Substitutions in an antibody Fv against a TIGR03067 domain-containing protein

The starting design was an antibody Fv modelled against a TIGR03067 domain-containing protein from Planctomycetota, sitting across a set of strands, a loop and a short helix. All structures and outcomes described here were computed predictions, and none was checked by experiment.

Target sequence: MKTTIATTLLFTSGLVFLAAGEASDLDRLQGAWIVAALIEEGKAVPAGDLADLEVVVQKDIFTVNEKGKAIAQYQFTLAPAKTPKTIDFTHLIGKDKGTKEPGIYVIEKDQIKFCLDESKKARPTTFAGETYSVIVVKRKPAK

Starting design: VH: EVQLVQSGAEVKKPGASVKVSCKASGYDANLDYVYWVRQAPGQGLEWIGEIVTLVDYRNFNEKFKSRATLTVDTSTSTAYLELSSLRSEDTAVYYCARAGKDVYWGQGTLVTVSS VL: DIQMTQSPSSLSASVGDRVTITCKASQNVYRYLAWFQQKPGKAPKGLIRSASTLQSGVPSRFSGSGSGTDFTLTISSLQPEDFATYYCQQGYSLQRTFGQGTKVEIK

Predicted structure:
Amino acid sequence: MKTTIATTLLFTSGLVFLAAGEASDLDRLQGAWIVAALIEEGKAVPAGDLADLEVVVQKDIFTVNEKGKAIAQYQFTLAPAKTPKTIDFTHLIGKDKGTKEPGIYVIEKDQIKFCLDESKKARPTTFAGETYSVIVVKRKPAK
Amino acid sequence: EVQLVQSGAEVKKPGASVKVSCKASGYDANLDYVYWVRQAPGQGLEWIGEIVTLVDYRNFNEKFKSRATLTVDTSTSTAYLELSSLRSEDTAVYYCARAGKDVYWGQGTLVTVSS
Amino acid sequence: DIQMTQSPSSLSASVGDRVTITCKASQNVYRYLAWFQQKPGKAPKGLIRSASTLQSGVPSRFSGSGSGTDFTLTISSLQPEDFATYYCQQGYSLQRTFGQGTKVEIK
Repeated sequence: MKTTIATTLLFTSGLVFLAAGEASDLDRLQGAWIVAALIEEGKAVPAGDLADLEVVVQKDIFTVNEKGKAIAQYQFTLAPAKTPKTIDFTHLIGKDKGTKEPGIYVIEKDQIKFCLDESKKARPTTFAGETYSVIVVKRKPAK
Repeated sequence: EVQLVQSGAEVKKPGASVKVSCKASGYDANLDYVYWVRQAPGQGLEWIGEIVTLVDYRNFNEKFKSRATLTVDTSTSTAYLELSSLRSEDTAVYYCARAGKDVYWGQGTLVTVSS
Repeated sequence: DIQMTQSPSSLSASVGDRVTITCKASQNVYRYLAWFQQKPGKAPKGLIRSASTLQSGVPSRFSGSGSGTDFTLTISSLQPEDFATYYCQQGYSLQRTFGQGTKVEIK
């Protein structure tokens, strides 16, 4: 009974399966997020200075707002089958427009963590590095 | 609201260690970002260090870096400052603070170091 | 280290007075500047984050301004509960530093 449908689903040697990955990481990233922690090039930003930041994801666009005004915006692509999962950003605004930054991400129960190497040499391999930038986001509370 | 309750006053001899606890309770009582400050009698505030648990990050005032340890036990919602090799000039009130949009402070813990 | 110098170190004022306290950084700290209030025998209380944003529950008579190296805390009409010591703190450098404090006393 079922469709696995889903069929359409994953290509596995098994007969059943669901393309569970199709409730995809892209869908899970959608919406508005608060910035719960930010490390810029290995240095923590004070929590009080994050309070006016918001991340909004719509389709493949990642926008950072400060008090409602976009201060950064990226197009992104995901490779969720990699370990760690990868995300590639392309700057859409600002002096770095058009440049690309390879990163990694992890989706956890109530937060998402992103990591970039701001030196832009190579994709980070962990979420901890002396030159890495790490952002942790949590869903905005419902009102 | 977040409430931070610190452990009681301590009297120590020079060369000993002290471990101050800071327990969070209340609505949204996370310890995602905690910092520690001390205040010697009659003096101003002095930053000791911070811990950002979401990214396993610690940063210390260089003055304390070799003697201070910061930890958070998420299962008990308690942050800890341990300061070793105590000297008389370490006599102070020690405060924890949970940082965020609003900052919440513990009531302070007096540590007296005397021979 | 970035040194934070407050002026004045102390002042006397009456209820209803406009009080201005300054904080000067030895280097550019951008807007990474917070203000705290402390009454004798009590823990500090946050007033202002990011140079000018009031924290929750802080009365609107408090305001902060400035960026870079020069910052100001203003109390537009001093109230009896505002007699306290005020501290600024920079959070730009890894070595977070406080100013020496400004004591506001009853005239």

Binder residues carry H: for the heavy chain or L: for the light chain, and target residues have no prefix. Numbering runs sequentially along each chain and follows no antibody scheme.

CDR-H2 covered the strands, with H:L54 against A36, A37, V136 and K138 and H:V55 against I39 and V134, while H:Y57 reached from I39 to the loop at K43 and A44. L:L94 and L:R96 also met that loop, and H:Y33 lay on P46 and A47, where the helix began. H:K101, L:Y32, L:R49 and L:S50 gathered around the helix. Salt bridges joined H:D32 to K138, L:R49 to D52 and L:R31 to E66. This design was the first template, meaning the best design so far, on which each new one was built and against which it was judged.

The first design carried L:R31S, replacing the CDR-L1 arginine that paired with E66. What followed for predicted binding was no net effect. The serine only grazed D49, so the salt bridge had apparently been worth little, as is common when water competes for both charges. The template stayed as it was.

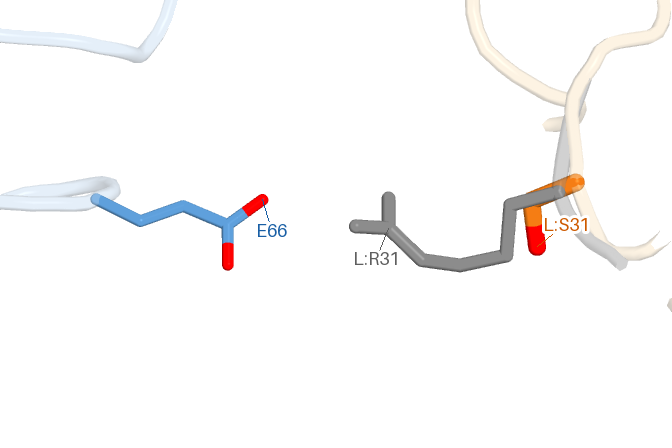
L:R31S is shown with E66, with the old side chain in gray, the new one in orange and the target in blue. Only one of the repeated predictions is pictured each time, with dashes for its possible hydrogen bonds; a bond that most other predictions lack is treated as absent in the text.

H:Y57L replaced the CDR-H2 tyrosine that rested on I39, K43 and A44 and hydrogen-bonded to the A44 backbone. Adding it was expected to make binding weaker, and it was not kept. Leucine still met I39 and A44, but lost K43 and the hydrogen bond. Hydrophobic contact alone seemed a poor substitute for the reach and polar tip of tyrosine.

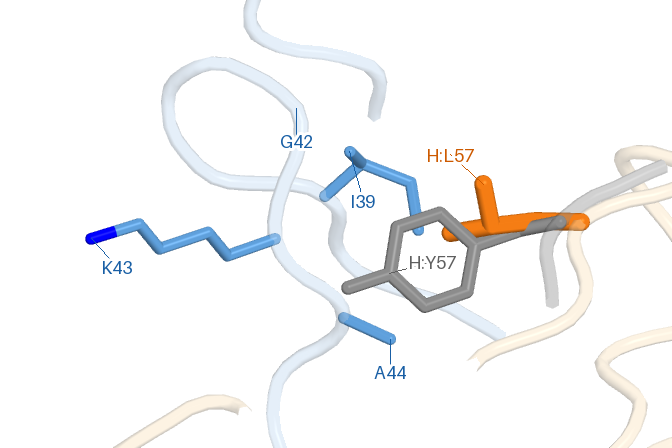
H:Y57L is shown with I39, G42, K43 and A44.

The next design combined H:G100V, at a CDR-H3 glycine that brushed A47 and G48, with L:S50K, at a CDR-L2 serine hydrogen-bonded to D49. Together they strongly disfavored binding in the prediction, and both were dropped. The binder could no longer be placed reliably, so there were no new contacts to read. Either larger side chain might have crowded the helix, but the design could not separate their effects.

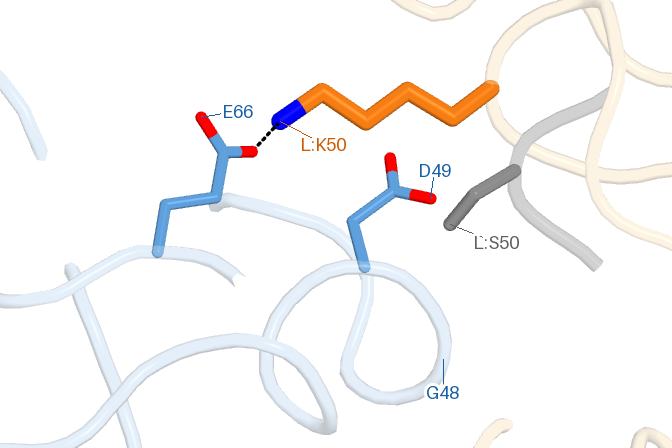
L:S50K is shown with G48, D49 and E66.

H:D32E lengthened the CDR-H1 acid that formed a salt bridge with K138. In this variant, the binder's modelled hold on the target was stronger. Glutamate made the same bridge, so the contacts alone did not explain the gain. Its extra methylene may have let the charges meet with less strain. This design became the template.

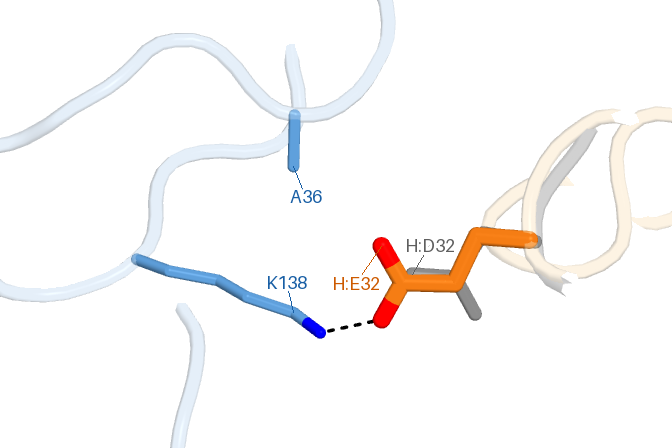
H:D32E is shown with A36 and K138.

H:D28G removed another CDR-H1 acid, one with no lasting contact with the target. When it was applied, predicted binding stayed about flat. Glycine made no lasting contact either, which suggested that this position lay outside the working interface. The template kept its aspartate.

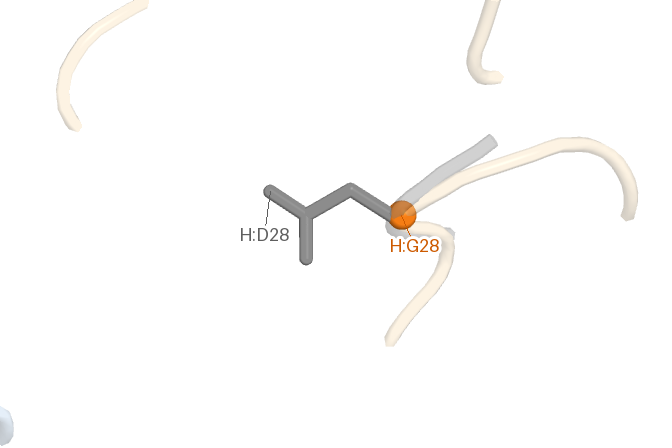
H:D28G is shown, with no target residue near enough to draw.

The binder was next changed by L:G91D, at a CDR-L3 glycine that lightly touched P46. The predicted result was impaired binding, and the glycine was retained. Aspartate pressed more fully against P46, but a proline ring offers a carboxylate no hydrogen bond donor. The cost could have come from crowding, from shielding a polar group from water, or from losing a backbone shape that glycine allows.

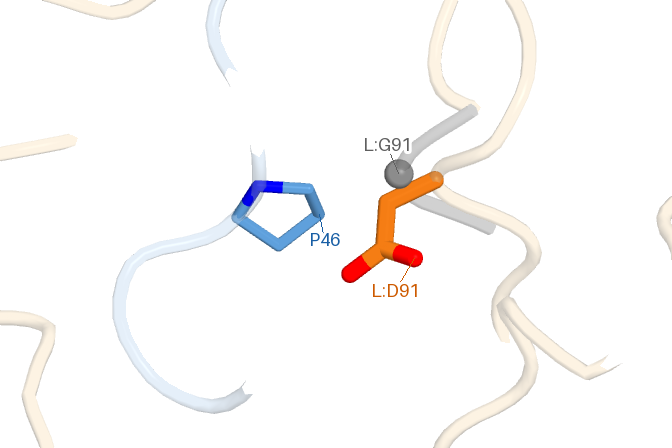
L:G91D is shown with P46.

H:L54E put an acid in place of the CDR-H2 leucine that lay on A36, A37, V136 and K138 and made a backbone hydrogen bond to K113. This was expected to make binding much weaker, and it was discarded. The backbone bond survived, but glutamate left the leucine's patch, met Q111 with a hydrogen bond and came close to the like charge of E108. The new bond probably could not repay both the lost nonpolar packing and the repulsion.

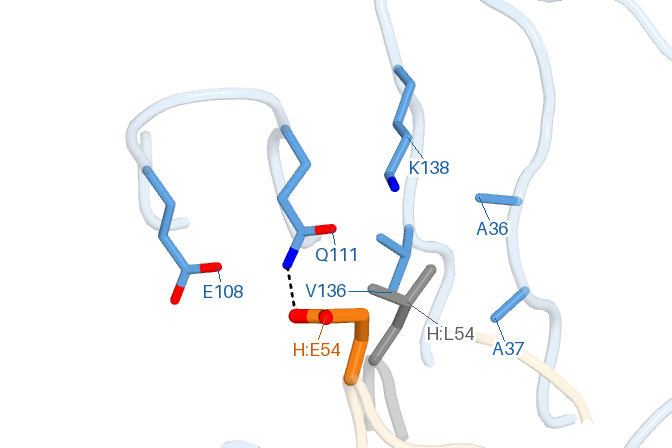
H:L54E is shown with A36, A37, E108, Q111, V136 and K138.

L:G91S placed a small, neutral side chain at the glycine that skimmed P46. This substitution disfavored binding in the model, so the template was unchanged. Serine leaned on P46 as aspartate had. Because both fared worse than glycine, charge was unlikely to be the whole explanation, and a lack of room or a need for glycine's backbone freedom fitted better.

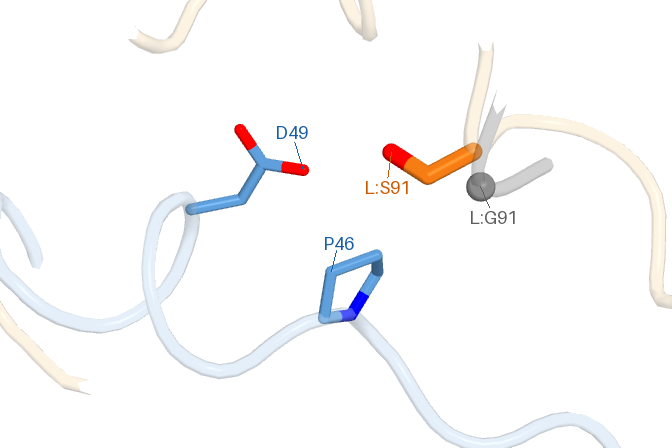
L:G91S is shown with P46 and D49.

H:Y57L was then made on the template carrying H:E32, where the tyrosine lay against I39 and A44 and hydrogen-bonded to the A44 backbone. In this variant, the predicted hold was much weaker, and the tyrosine stayed. Leucine preserved the packing but not the hydrogen bond, which pointed to that bond as a loss common to both attempts. The contacts did not explain why the penalty was larger this time.

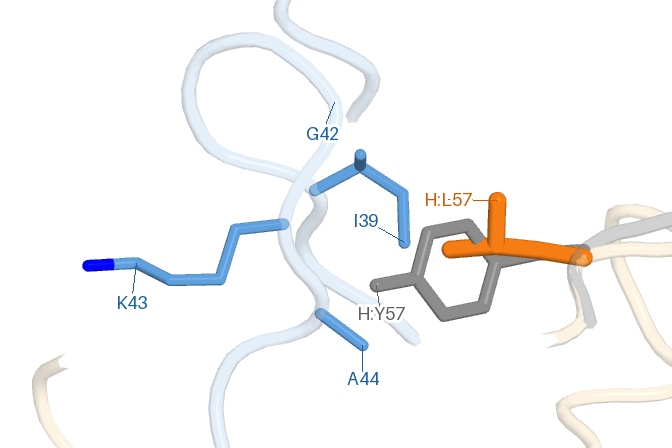
H:Y57L is shown in the H:E32 background with I39, G42, K43 and A44.

L:Y92V and L:S93L changed neighbors in CDR-L3. In the template, L:Y92 made a backbone hydrogen bond to K43, and L:S93 just reached the same residue. With both applied, computed binding went down, and neither was kept. Neither new residue stayed in contact with the target. A backbone bond needs no particular side chain, so its loss suggested that the CDR had shifted, though either substitution could have been responsible.

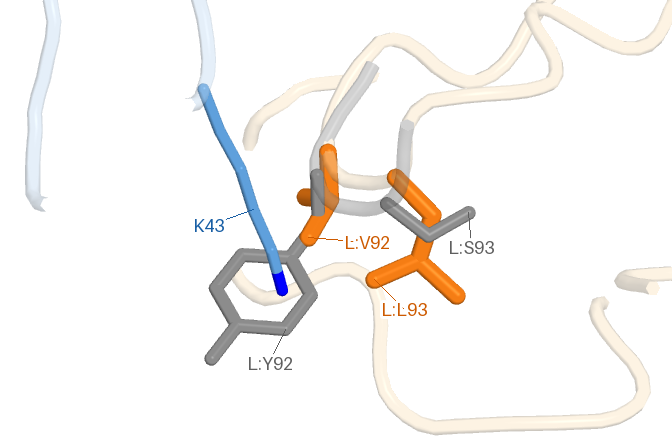
L:Y92V and L:S93L are shown with K43.

H:E32Y exchanged the glutamate paired with K138 for a bulky, uncharged ring. What followed was a severe impairment of predicted binding, and the glutamate remained. The model found no dependable placement for the binder. Since aspartate and glutamate had both supported a complex, the likely reading was that this site needed an acid opposite K138, although the size of tyrosine may also have mattered.

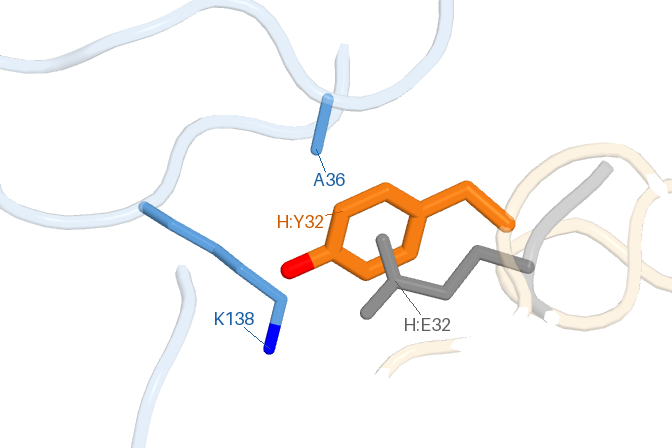
H:E32Y is shown with A36 and K138.

H:A99G took the methyl group from a CDR-H3 alanine in slight contact with A47. Adding this substitution was expected to make binding tighter. Glycine touched A47 just as lightly, so no new contact accounted for the result. A smaller, more flexible residue may have let CDR-H3 settle more comfortably beside the helix. The design became the template, now carrying H:D32E and H:A99G.

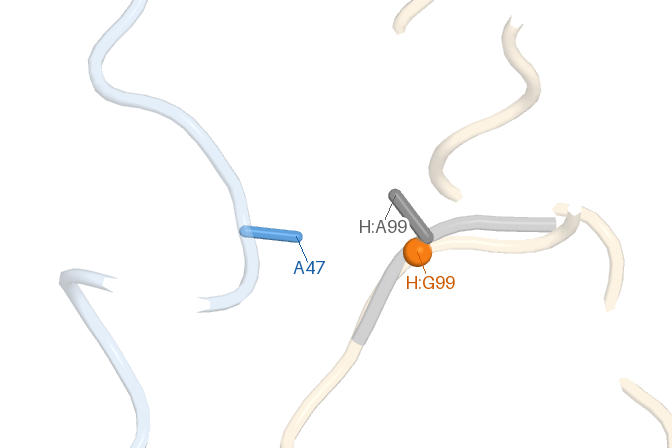
H:A99G is shown with A47.

The next design paired L:R31S, at the arginine bridged to E66, with L:L94K, at the CDR-L3 leucine resting on K43. Together they favored binding in the prediction, and both entered the template. L:S31 gave up the bridge and only brushed D49, L:K94 still lay against K43, and L:R96 gained packing on P46, a contact also seen in the starting design. Lysines can touch through their hydrocarbon stems while their charges point apart, and a small adjustment of CDR-L3 may have helped. The earlier neutral result for L:R31S hinted at a role for L:L94K, but that came from a different template, and L:L94K was never tried alone.

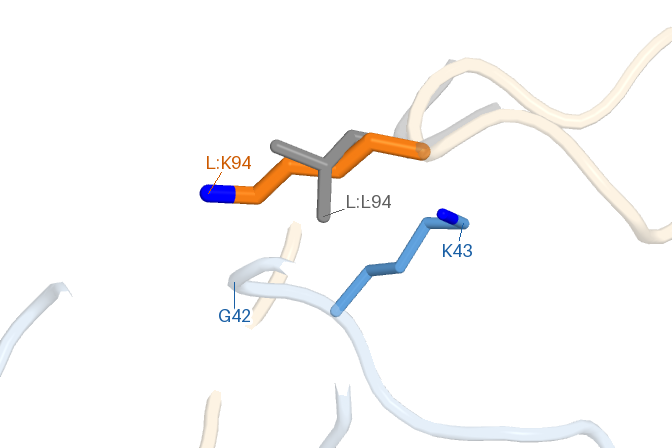
L:L94K is shown with G42 and K43.

H:E50G removed the side chain of a CDR-H2 glutamate that made only glancing contact with A44. In this variant, the modelled hold on the target was far weaker, and the substitution was rejected. Glycine had no stable contact, and the binder shifted on the target. H:Y57 lost both K43 and its hydrogen bond to A44, and L:R96 came off P46. The glutamate had probably supported these residues from within the binder, a role that its own slight contact did not reveal.

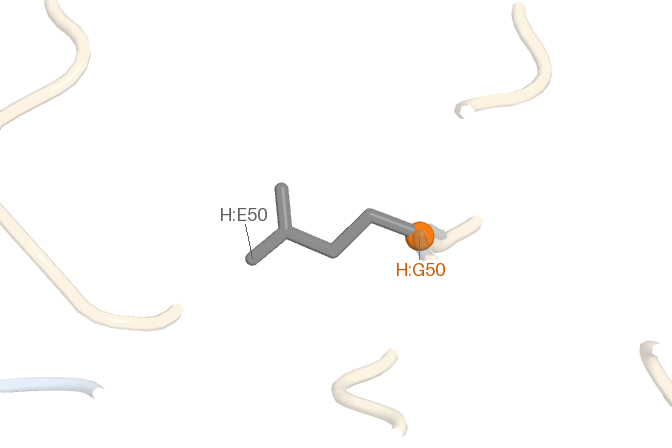
H:E50G is shown with the old binder laid onto the new pose and no target residue near enough to draw.

H:G100L introduced a large side chain at the CDR-H3 glycine that grazed A47 and G48. When it was applied, predicted binding fell sharply, and the template stood. Leucine made only the same faint contacts, which left the drop unexplained. The loop may have needed glycine's small size or flexibility. That would also fit the earlier design containing H:G100V, although it did not show that L:S50K was harmless.

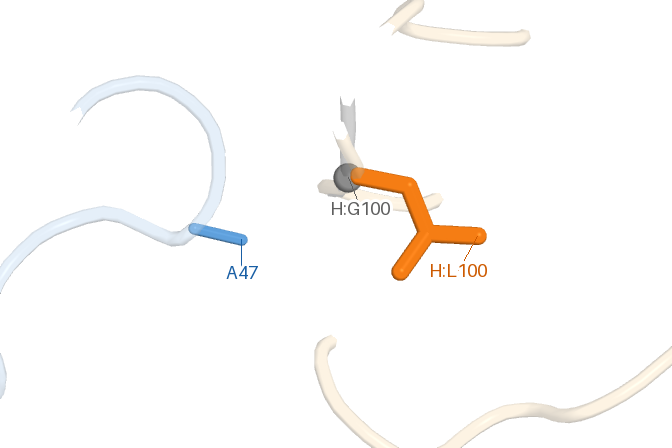
H:G100L is shown with A47.

The best design overall carried H:D32E, H:A99G, L:R31S and L:L94K. It was predicted to bind far better than the starting design, and its interface was modelled with confidence.

Final design: VH: EVQLVQSGAEVKKPGASVKVSCKASGYDANLEYVYWVRQAPGQGLEWIGEIVTLVDYRNFNEKFKSRATLTVDTSTSTAYLELSSLRSEDTAVYYCARGGKDVYWGQGTLVTVSS VL: DIQMTQSPSSLSASVGDRVTITCKASQNVYSYLAWFQQKPGKAPKGLIRSASTLQSGVPSRFSGSGSGTDFTLTISSLQPEDFATYYCQQGYSKQRTFGQGTKVEIK

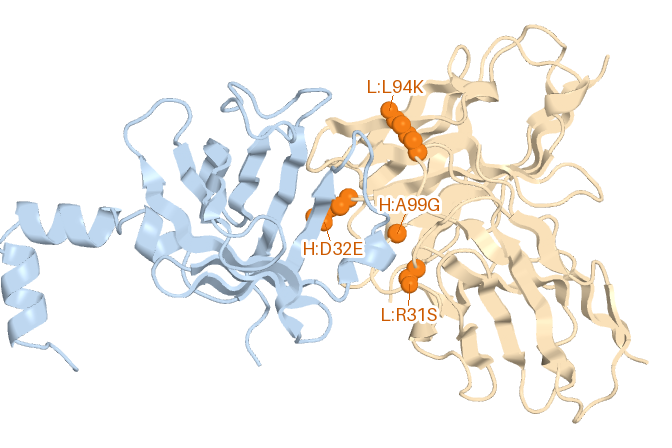
The final complex is shown with the target in pale blue, the binder in pale orange and the side chains that differ from the start as orange spheres.

Taken together, the predictions favored a nonpolar side chain at H:54 over A36, A37 and V136, a tyrosine at H:57 to cover I39 and bond to the A44 backbone, and an acid at H:32 facing K138, preferably glutamate. They favored keeping H:E50, apparently as a support, and glycine at H:99, H:100 and L:91, where the binder passed close to P46, A47 and G48. L:S31 and L:K94 were favored as a pair.

The rest of the modelled interface was never tested one residue at a time. It used H:Y33 on P46 and A47, H:V55 on I39, H:K101 on A51, L:Y32 and L:S50 at D49, L:R49 at G48 and D52, L:T53 at K67, and L:R96 at A44 and P46. The predictions argued against an acid at H:54, leucine at H:57, tyrosine at H:32, paired aliphatic replacements at L:92 and L:93, and added bulk near the start of the target's helix, even where that bulk increased contact.